User: A tyrosine, flanked by valine and glycine, sits on a strand of my target, the PTS sucrose transporter subunit IIABC from Mycoplasmatota. What would a nanobody need in order to bind this protein?

Target sequence: MKVLCLCGSGMGTSMIIKMKVSQALKELGINGSVEALGLGQGKSVANNYDVILCTQNFVSEVNTKAQVYGLKNIMNLDEIKAALNDAKEKGIN

Starting nanobody: QLQLVESGGGLVQAGGSMRLSCAASRNIEDYTVGWHRQAPGKQRELVAKINPFFIYLADSVKGRFTISRDNTKNTVYLQMNSLKVEDTAVYYCAATYSFSTPAYWGQGTQVTVSS

Computed backbone of the complex, before any changes:
Amino acid sequence: MKVLCLCGSGMGTSMIIKMKVSQALKELGINGSVEALGLGQGKSVANNYDVILCTQNFVSEVNTKAQVYGLKNIMNLDEIKAALNDAKEKGIN
Amino acid sequence: QLQLVESGGGLVQAGGSMRLSCAASRNIEDYTVGWHRQAPGKQRELVAKINPFFIYLADSVKGRFTISRDNTKNTVYLQMNSLKVEDTAVYYCAATYSFSTPAYWGQGTQVTVSS
Repeated sequence: MKVLCLCGSGMGTSMIIKMKVSQALKELGINGSVEALGLGQGKSVANNYDVILCTQNFVSEVNTKAQVYGLKNIMNLDEIKAALNDAKEKGIN
Repeated sequence: QLQLVESGGGLVQAGGSMRLSCAASRNIEDYTVGWHRQAPGKQRELVAKINPFFIYLADSVKGRFTISRDNTKNTVYLQMNSLKVEDTAVYYCAATYSFSTPAYWGQGTQVTVSS
């Protein structure tokens, strides 16, 4: 499972977001990789990923065949785990 | 025990907008509420869902549809913009409390998009 996290402005919190998503993957037993990019750069490469995590207000801006989940707080572990588990239940690896 | 009533369907021209409502008979804040649609001769498909953790939109509707919730009215909305003829279907609201429990379903509302 290749996960892309979209940050609104390429914030200095991208390392924290990647750590949180990596923790969620580990706790769910999912083999995966994580990248965090700003919205503009991330949109241009979104098709290279299986799952996109972003804030809910950005979901409509991401046109991709990847599975896009809108979170209230992209650093919230419970929200991240719920989205990744939903993707796993759909058979995304 | 949980009743769901869809409303807001009807006839609309391509490129137009329409808002569907799913009103629940009691609080559904902790439920996963989804919109599904069934076009003639096709299987029912998930369009969007919302729960306390995330929103999800199907690829065919991303950028055109949004899903939202008003917990004070026990209502979930599907805002449909830039409608296409291929969006013509009966739209159903469904609510589930957990992944393993059967969903509660509404009776559906017809959306017809004319060219």

Expert: We can compare each new design with the template, meaning the best design so far. All structures and outcomes here are computed predictions, with no experimental measurement behind them. Residues are numbered sequentially along each chain, without an antibody scheme, and mutations are always in the binder. The starting nanobody is the first template, and the model cannot place it reliably on the target.

User: What does K49S+F54S do?

Expert: The pair is predicted to weaken binding. It replaces a positive charge and an aromatic ring in the binder's CDR2 with small, polar serines. Neither design has a trustworthy pose, so contacts cannot explain the loss.

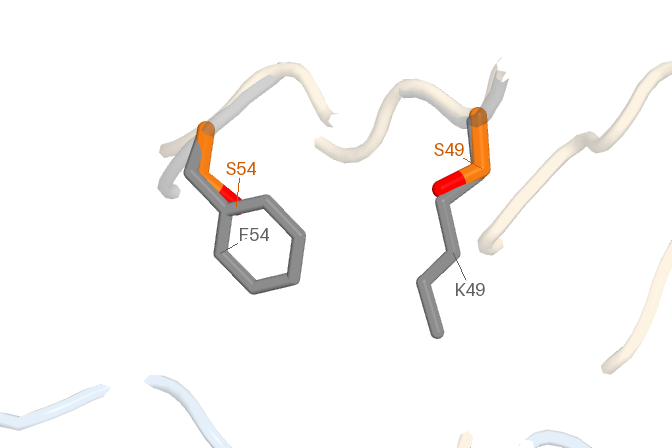
K49S+F54S, with the old binder laid onto the new pose, old side chains gray and new ones orange; target residues, blue in close-ups, are too distant to draw here. These views use one predicted model apiece and draw its polar contacts as dashes; a bond that most other predictions lack is treated as absent in the text.

User: How about F53H+F54L?

Expert: This design is less likely to bind, by the model. Two neighbouring CDR2 phenylalanines become a more polar histidine and an aliphatic leucine, and the binder's placement stays uncertain.

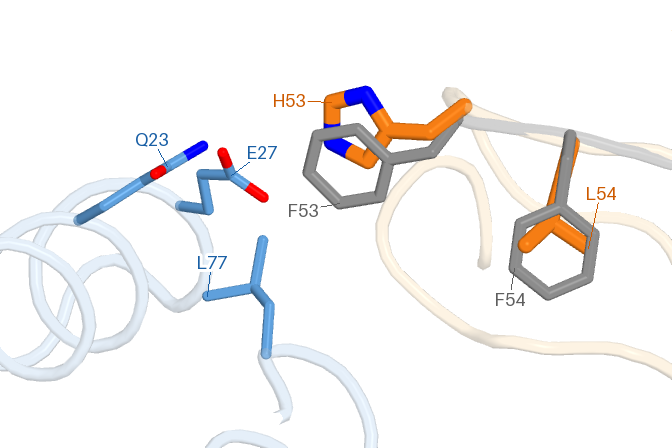
F53H+F54L, with the old binder laid onto the new pose, beside target Gln23, Glu27 and Leu77.

User: And I55Y+Y56T, further along CDR2?

Expert: That combination is predicted to be deleterious. It effectively moves a tyrosine one position earlier and leaves a small threonine behind, without producing an interface firm enough to interpret.

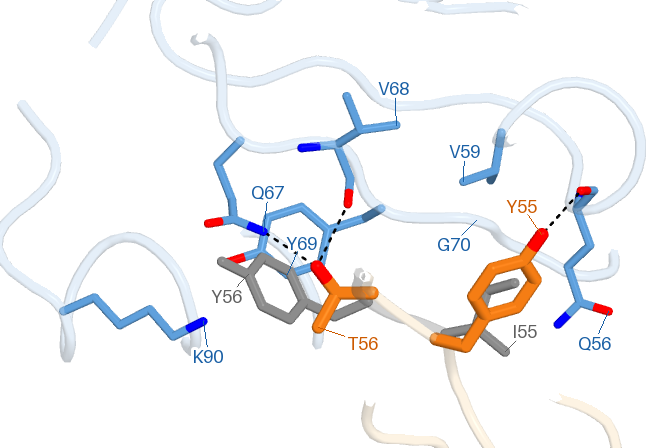
I55Y+Y56T with target Gln56, Val59, Gln67 to Gly70, and Lys90.

User: What happens with F54A+I55Q?

Expert: Binding is predicted to weaken. Both mutations make CDR2 less hydrophobic, but with no dependable pose, the cause remains open.

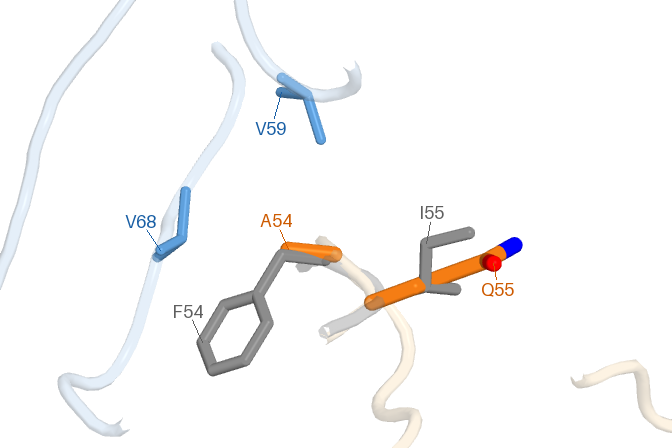
F54A+I55Q, with the old binder superposed on the new pose, near target Val59 and Val68.

User: What about F54Y+I55S?

Expert: By the model, it is less likely to bind than the template. Binder position 54 keeps a ring and gains a hydroxyl, while 55 becomes small and polar. How the proteins meet is still unresolved.

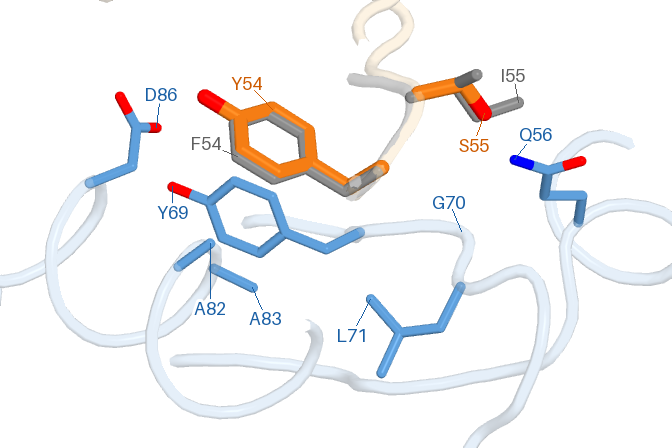
F54Y+I55S among target residues including Tyr69, Gly70, Ala82 and Asp86.

User: How does I55V+Y56R fare?

Expert: The predicted effect is deleterious. One CDR2 side chain shortens by a carbon and its neighbour trades a ring for a positive charge, with no reliable contacts to show which matters.

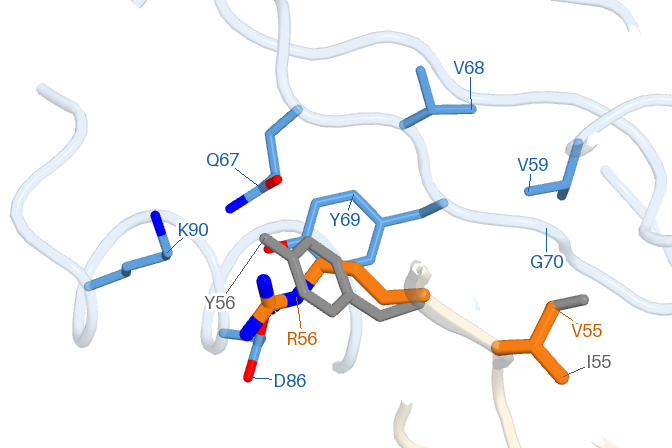
I55V+Y56R with target Val59, Gln67 to Gly70, Asp86 and Lys90.

User: What does F53V do alone?

Expert: It is predicted to weaken binding. A small, branched valine apparently cannot substitute for the ring at binder position 53, though the pose is too uncertain to say why.

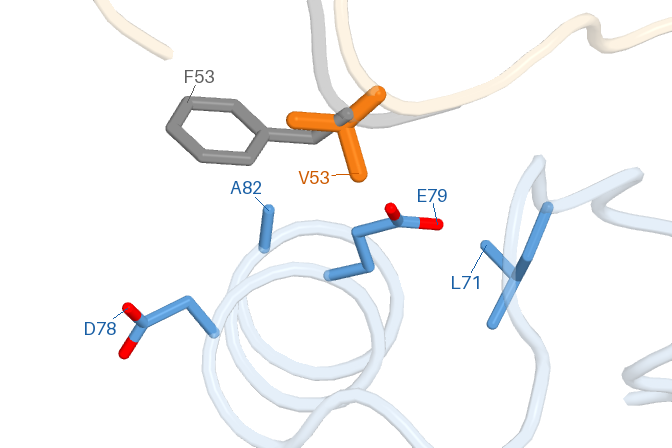
F53V beside target Leu71, Asp78, Glu79 and Ala82.

User: And I55G?

Expert: The model rates this design less likely to bind. Glycine removes the side chain and loosens the CDR2 backbone. Either could be costly, but there is no credible interface to check.

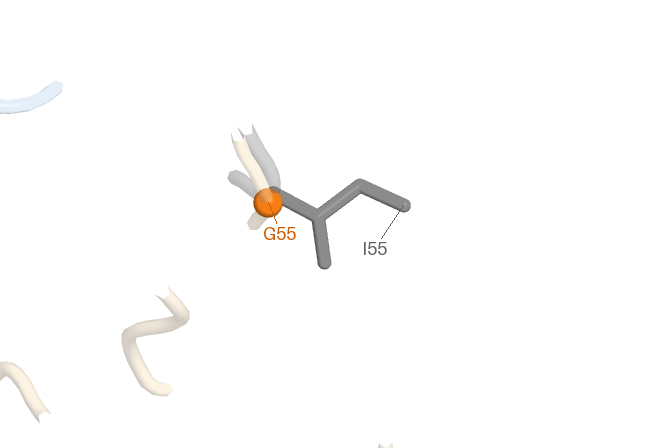
I55G, with the old binder laid onto the new pose and no target residue near enough to draw.

User: What comes of F54L+L57V?

Expert: The pair is predicted to be deleterious, so the starting nanobody remains the template. Both CDR2 positions shrink while staying hydrophobic, and the binder again finds no settled position.

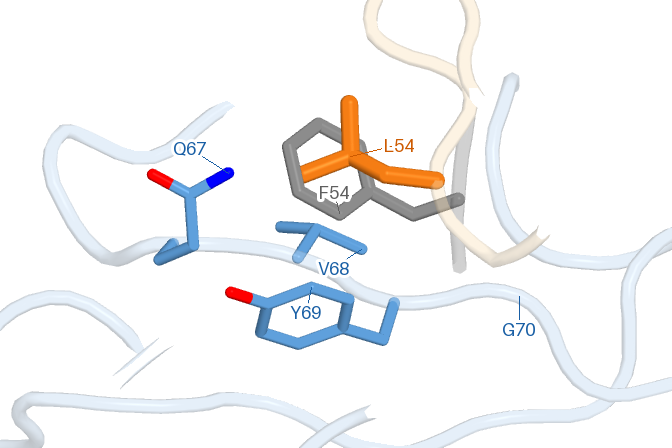
F54L, with the old binder overlaid on the new pose, beside target Gln67 to Gly70.

User: How about F53Y+Y56L?

Expert: This design is far more likely to bind, by the model, and becomes the template. A defined pose now emerges. Binder Tyr53 rests against Asp78, Glu79 and Ala82 on a target helix, while binder Leu56 meets Gln67 and Tyr69 on a target strand.

Tyrosine's hydroxyl may suit that acidic patch better than a bare phenyl ring, and leucine may fit beside target Tyr69 more easily than a second tyrosine. Because the mutations arrive together, neither can take the credit alone.

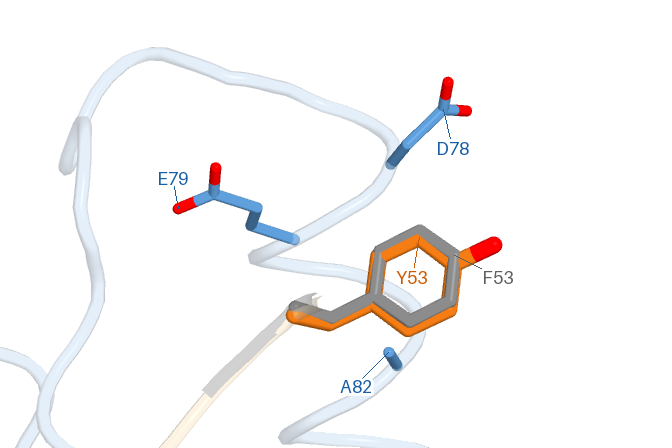
F53Y beside target Asp78, Glu79 and Ala82.

User: What does P52E+I55L do to that template?

Expert: It is predicted to strengthen binding, and both mutations carry forward. Binder Pro52 only grazes Lys72 in a target loop, whereas Glu52 makes a backbone hydrogen bond to it. Binder Leu55, like the isoleucine, contacts target Gln56 and Val59 and bonds backbone to backbone with Gly70, although packing against Gly70 is lost. Removing proline may free the loop to form the new bond, but that effect is not isolated.

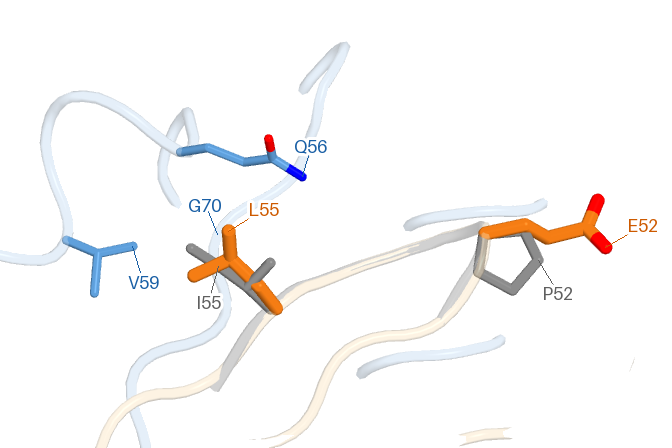
P52E+I55L with target Gln56, Val59 and Gly70.

User: And F54N+F99R?

Expert: Binding is predicted to weaken sharply, and the pose becomes unreliable. In the template, binder Phe54 nestles among target Tyr69, Ala82, Ala83 and Asp86, between strand and helix, while Phe99 in CDR3 lies against target Asn85 and Glu89. Polar replacements probably sacrifice the packing of one or both rings.

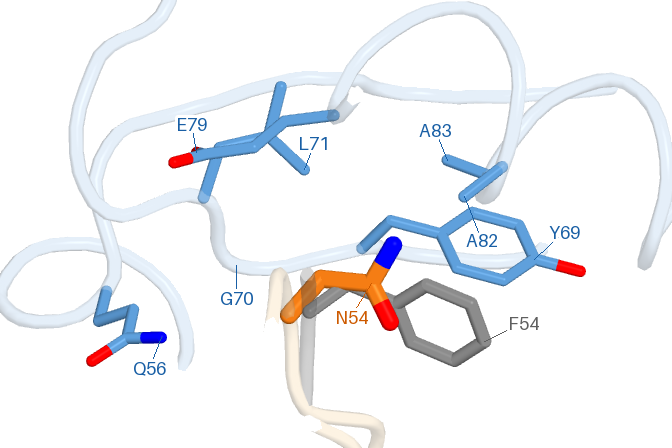
F54N, laid onto the earlier design's pose, among target residues including Tyr69, Ala82 and Ala83.

User: What is the effect of L57Y?

Expert: This mutation is predicted to be beneficial and joins the template. Binder Leu57 merely brushes target Val59 and Ser60, but Tyr57 packs against Val59, plausibly because the ring reaches further. Nearby contacts shift too: the binder's framework Lys62 moves from target Val68 to Val59, and binder Leu55 loses its contact with Val59.

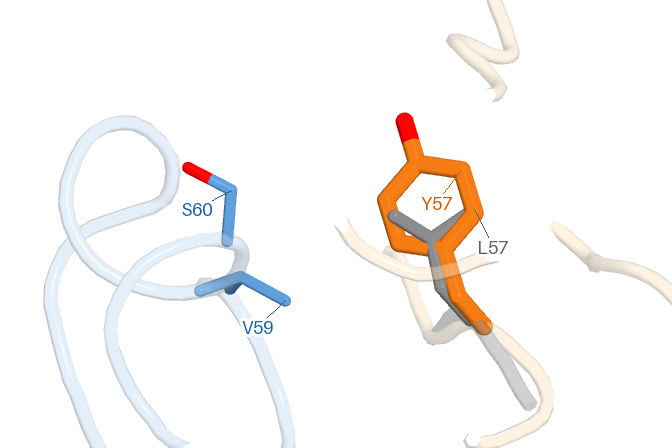
L57Y next to target Val59 and Ser60.

User: How does F54Q+F99H compare?

Expert: It is far less likely to bind, by the model, which no longer places it with confidence. Glutamine removes the ring lying between target Tyr69 and the helix, and histidine puts a smaller, more polar ring where binder Phe99 meets target Asn85, Asp86 and Glu89. Lost hydrophobic surface is a reasonable explanation, though each position's share is unknown.

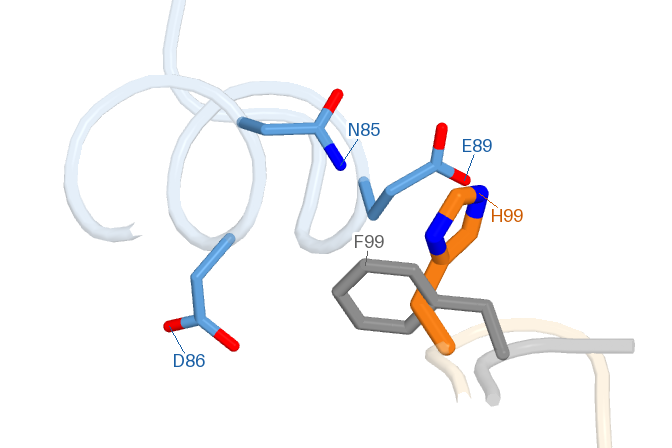
F99H, laid onto the earlier design's pose, with target Asn85, Asp86 and Glu89.

User: What about K49T+E52D?

Expert: The pair is predicted to be strongly deleterious, leaving no dependable pose. In the template, binder Lys49 forms a salt bridge with target Asp86, despite the like charge of target Lys90 nearby. Threonine cannot make that bridge, which may explain the drop. However, aspartate at binder position 52 could also disturb the backbone bond to target Lys72.

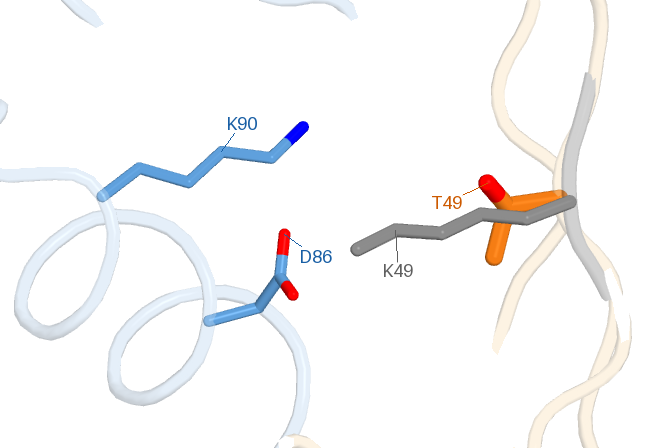
K49T, laid onto the earlier design's pose, with target Asp86 and Lys90.

User: What does L55R do?

Expert: It is predicted to weaken binding greatly. Binder Arg55 retains the contact with target Gln56 and the backbone bond to Gly70, but loses the packing on Gly70 that leucine has in the current template. Binder Lys62 also gives up a hydrogen bond to the backbone of target Val62 and gains contact with Val68. These modest shifts hardly explain so large a loss; perhaps a charge is costly so close to the paired backbones.

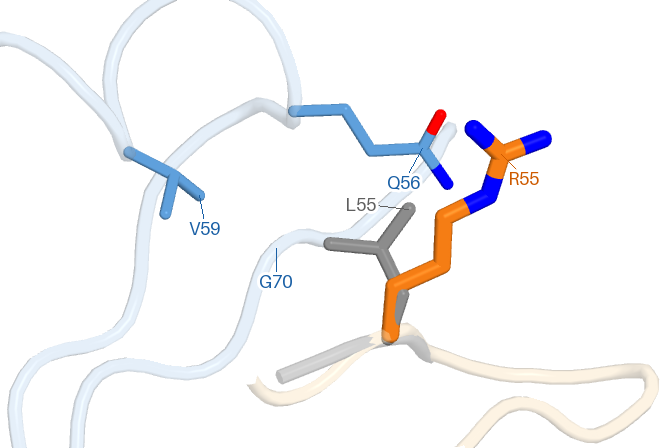
L55R beside target Gln56, Val59 and Gly70.

User: And L56R?

Expert: This design is less likely to bind, by the model. Binder Arg56 lies against target Tyr69 as leucine does and adds a hydrogen bond to Gln67, but it brings a positive charge near target Lys90. Repulsion may outweigh the extra bond.

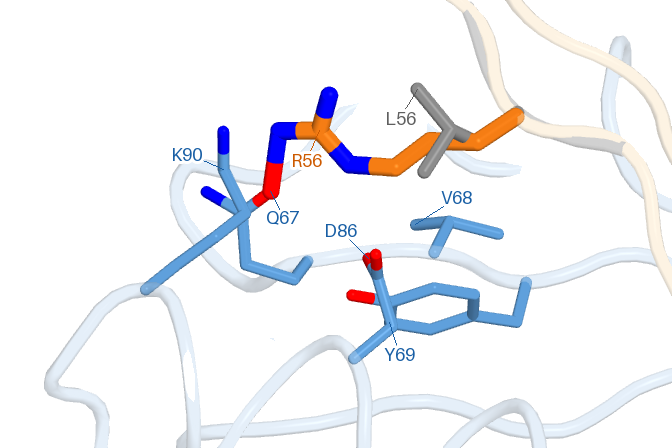
L56R with target Gln67, Val68, Tyr69, Asp86 and Lys90.

User: Which design is best overall?

Expert: The template carrying P52E+F53Y+I55L+Y56L+L57Y. By the model, it is far more likely to bind than the starting nanobody, although confidence in its interface is only moderate.

Final sequence: QLQLVESGGGLVQAGGSMRLSCAASRNIEDYTVGWHRQAPGKQRELVAKINEYFLLYADSVKGRFTISRDNTKNTVYLQMNSLKVEDTAVYYCAATYSFSTPAYWGQGTQVTVSS

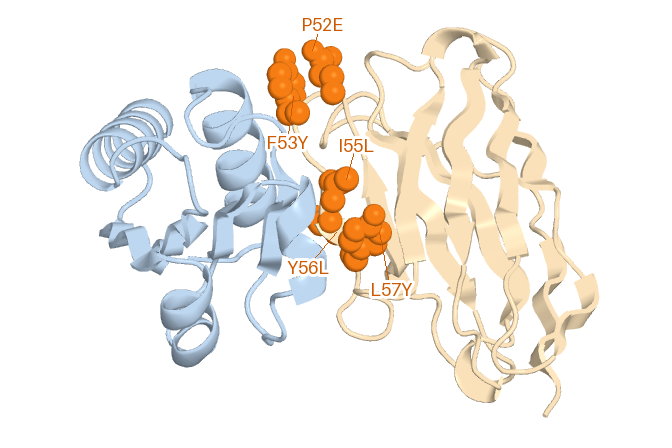
The whole final complex, with the target pale blue, the binder pale orange and side chains that differ from the start as orange spheres.

User: So what does this target want from a binder?

Expert: The predictions favor a CDR2 that spans the target's Tyr69 strand and the neighbouring helix with aromatic and aliphatic side chains. On the binder, that means tyrosine at 53 against the acidic helix, phenylalanine at 54 between helix and strand, leucines at 55 and 56 along the strand, and tyrosine at 57 reaching target Val59. Phe99 in CDR3 covers more of the helix.

Polar links support this packing. Binder Lys49 pairs with target Asp86, and binder Glu52, Leu55 and Lys62 make hydrogen bonds involving backbone atoms with target Lys72, Gly70 and Val62, respectively.

The predictions disfavor arginine at binder positions 55 and 56 and, in the starting nanobody, valine at 53 or glycine at 55. They also favor keeping binder Lys49, Phe54 and Phe99, though that evidence comes only from paired mutations.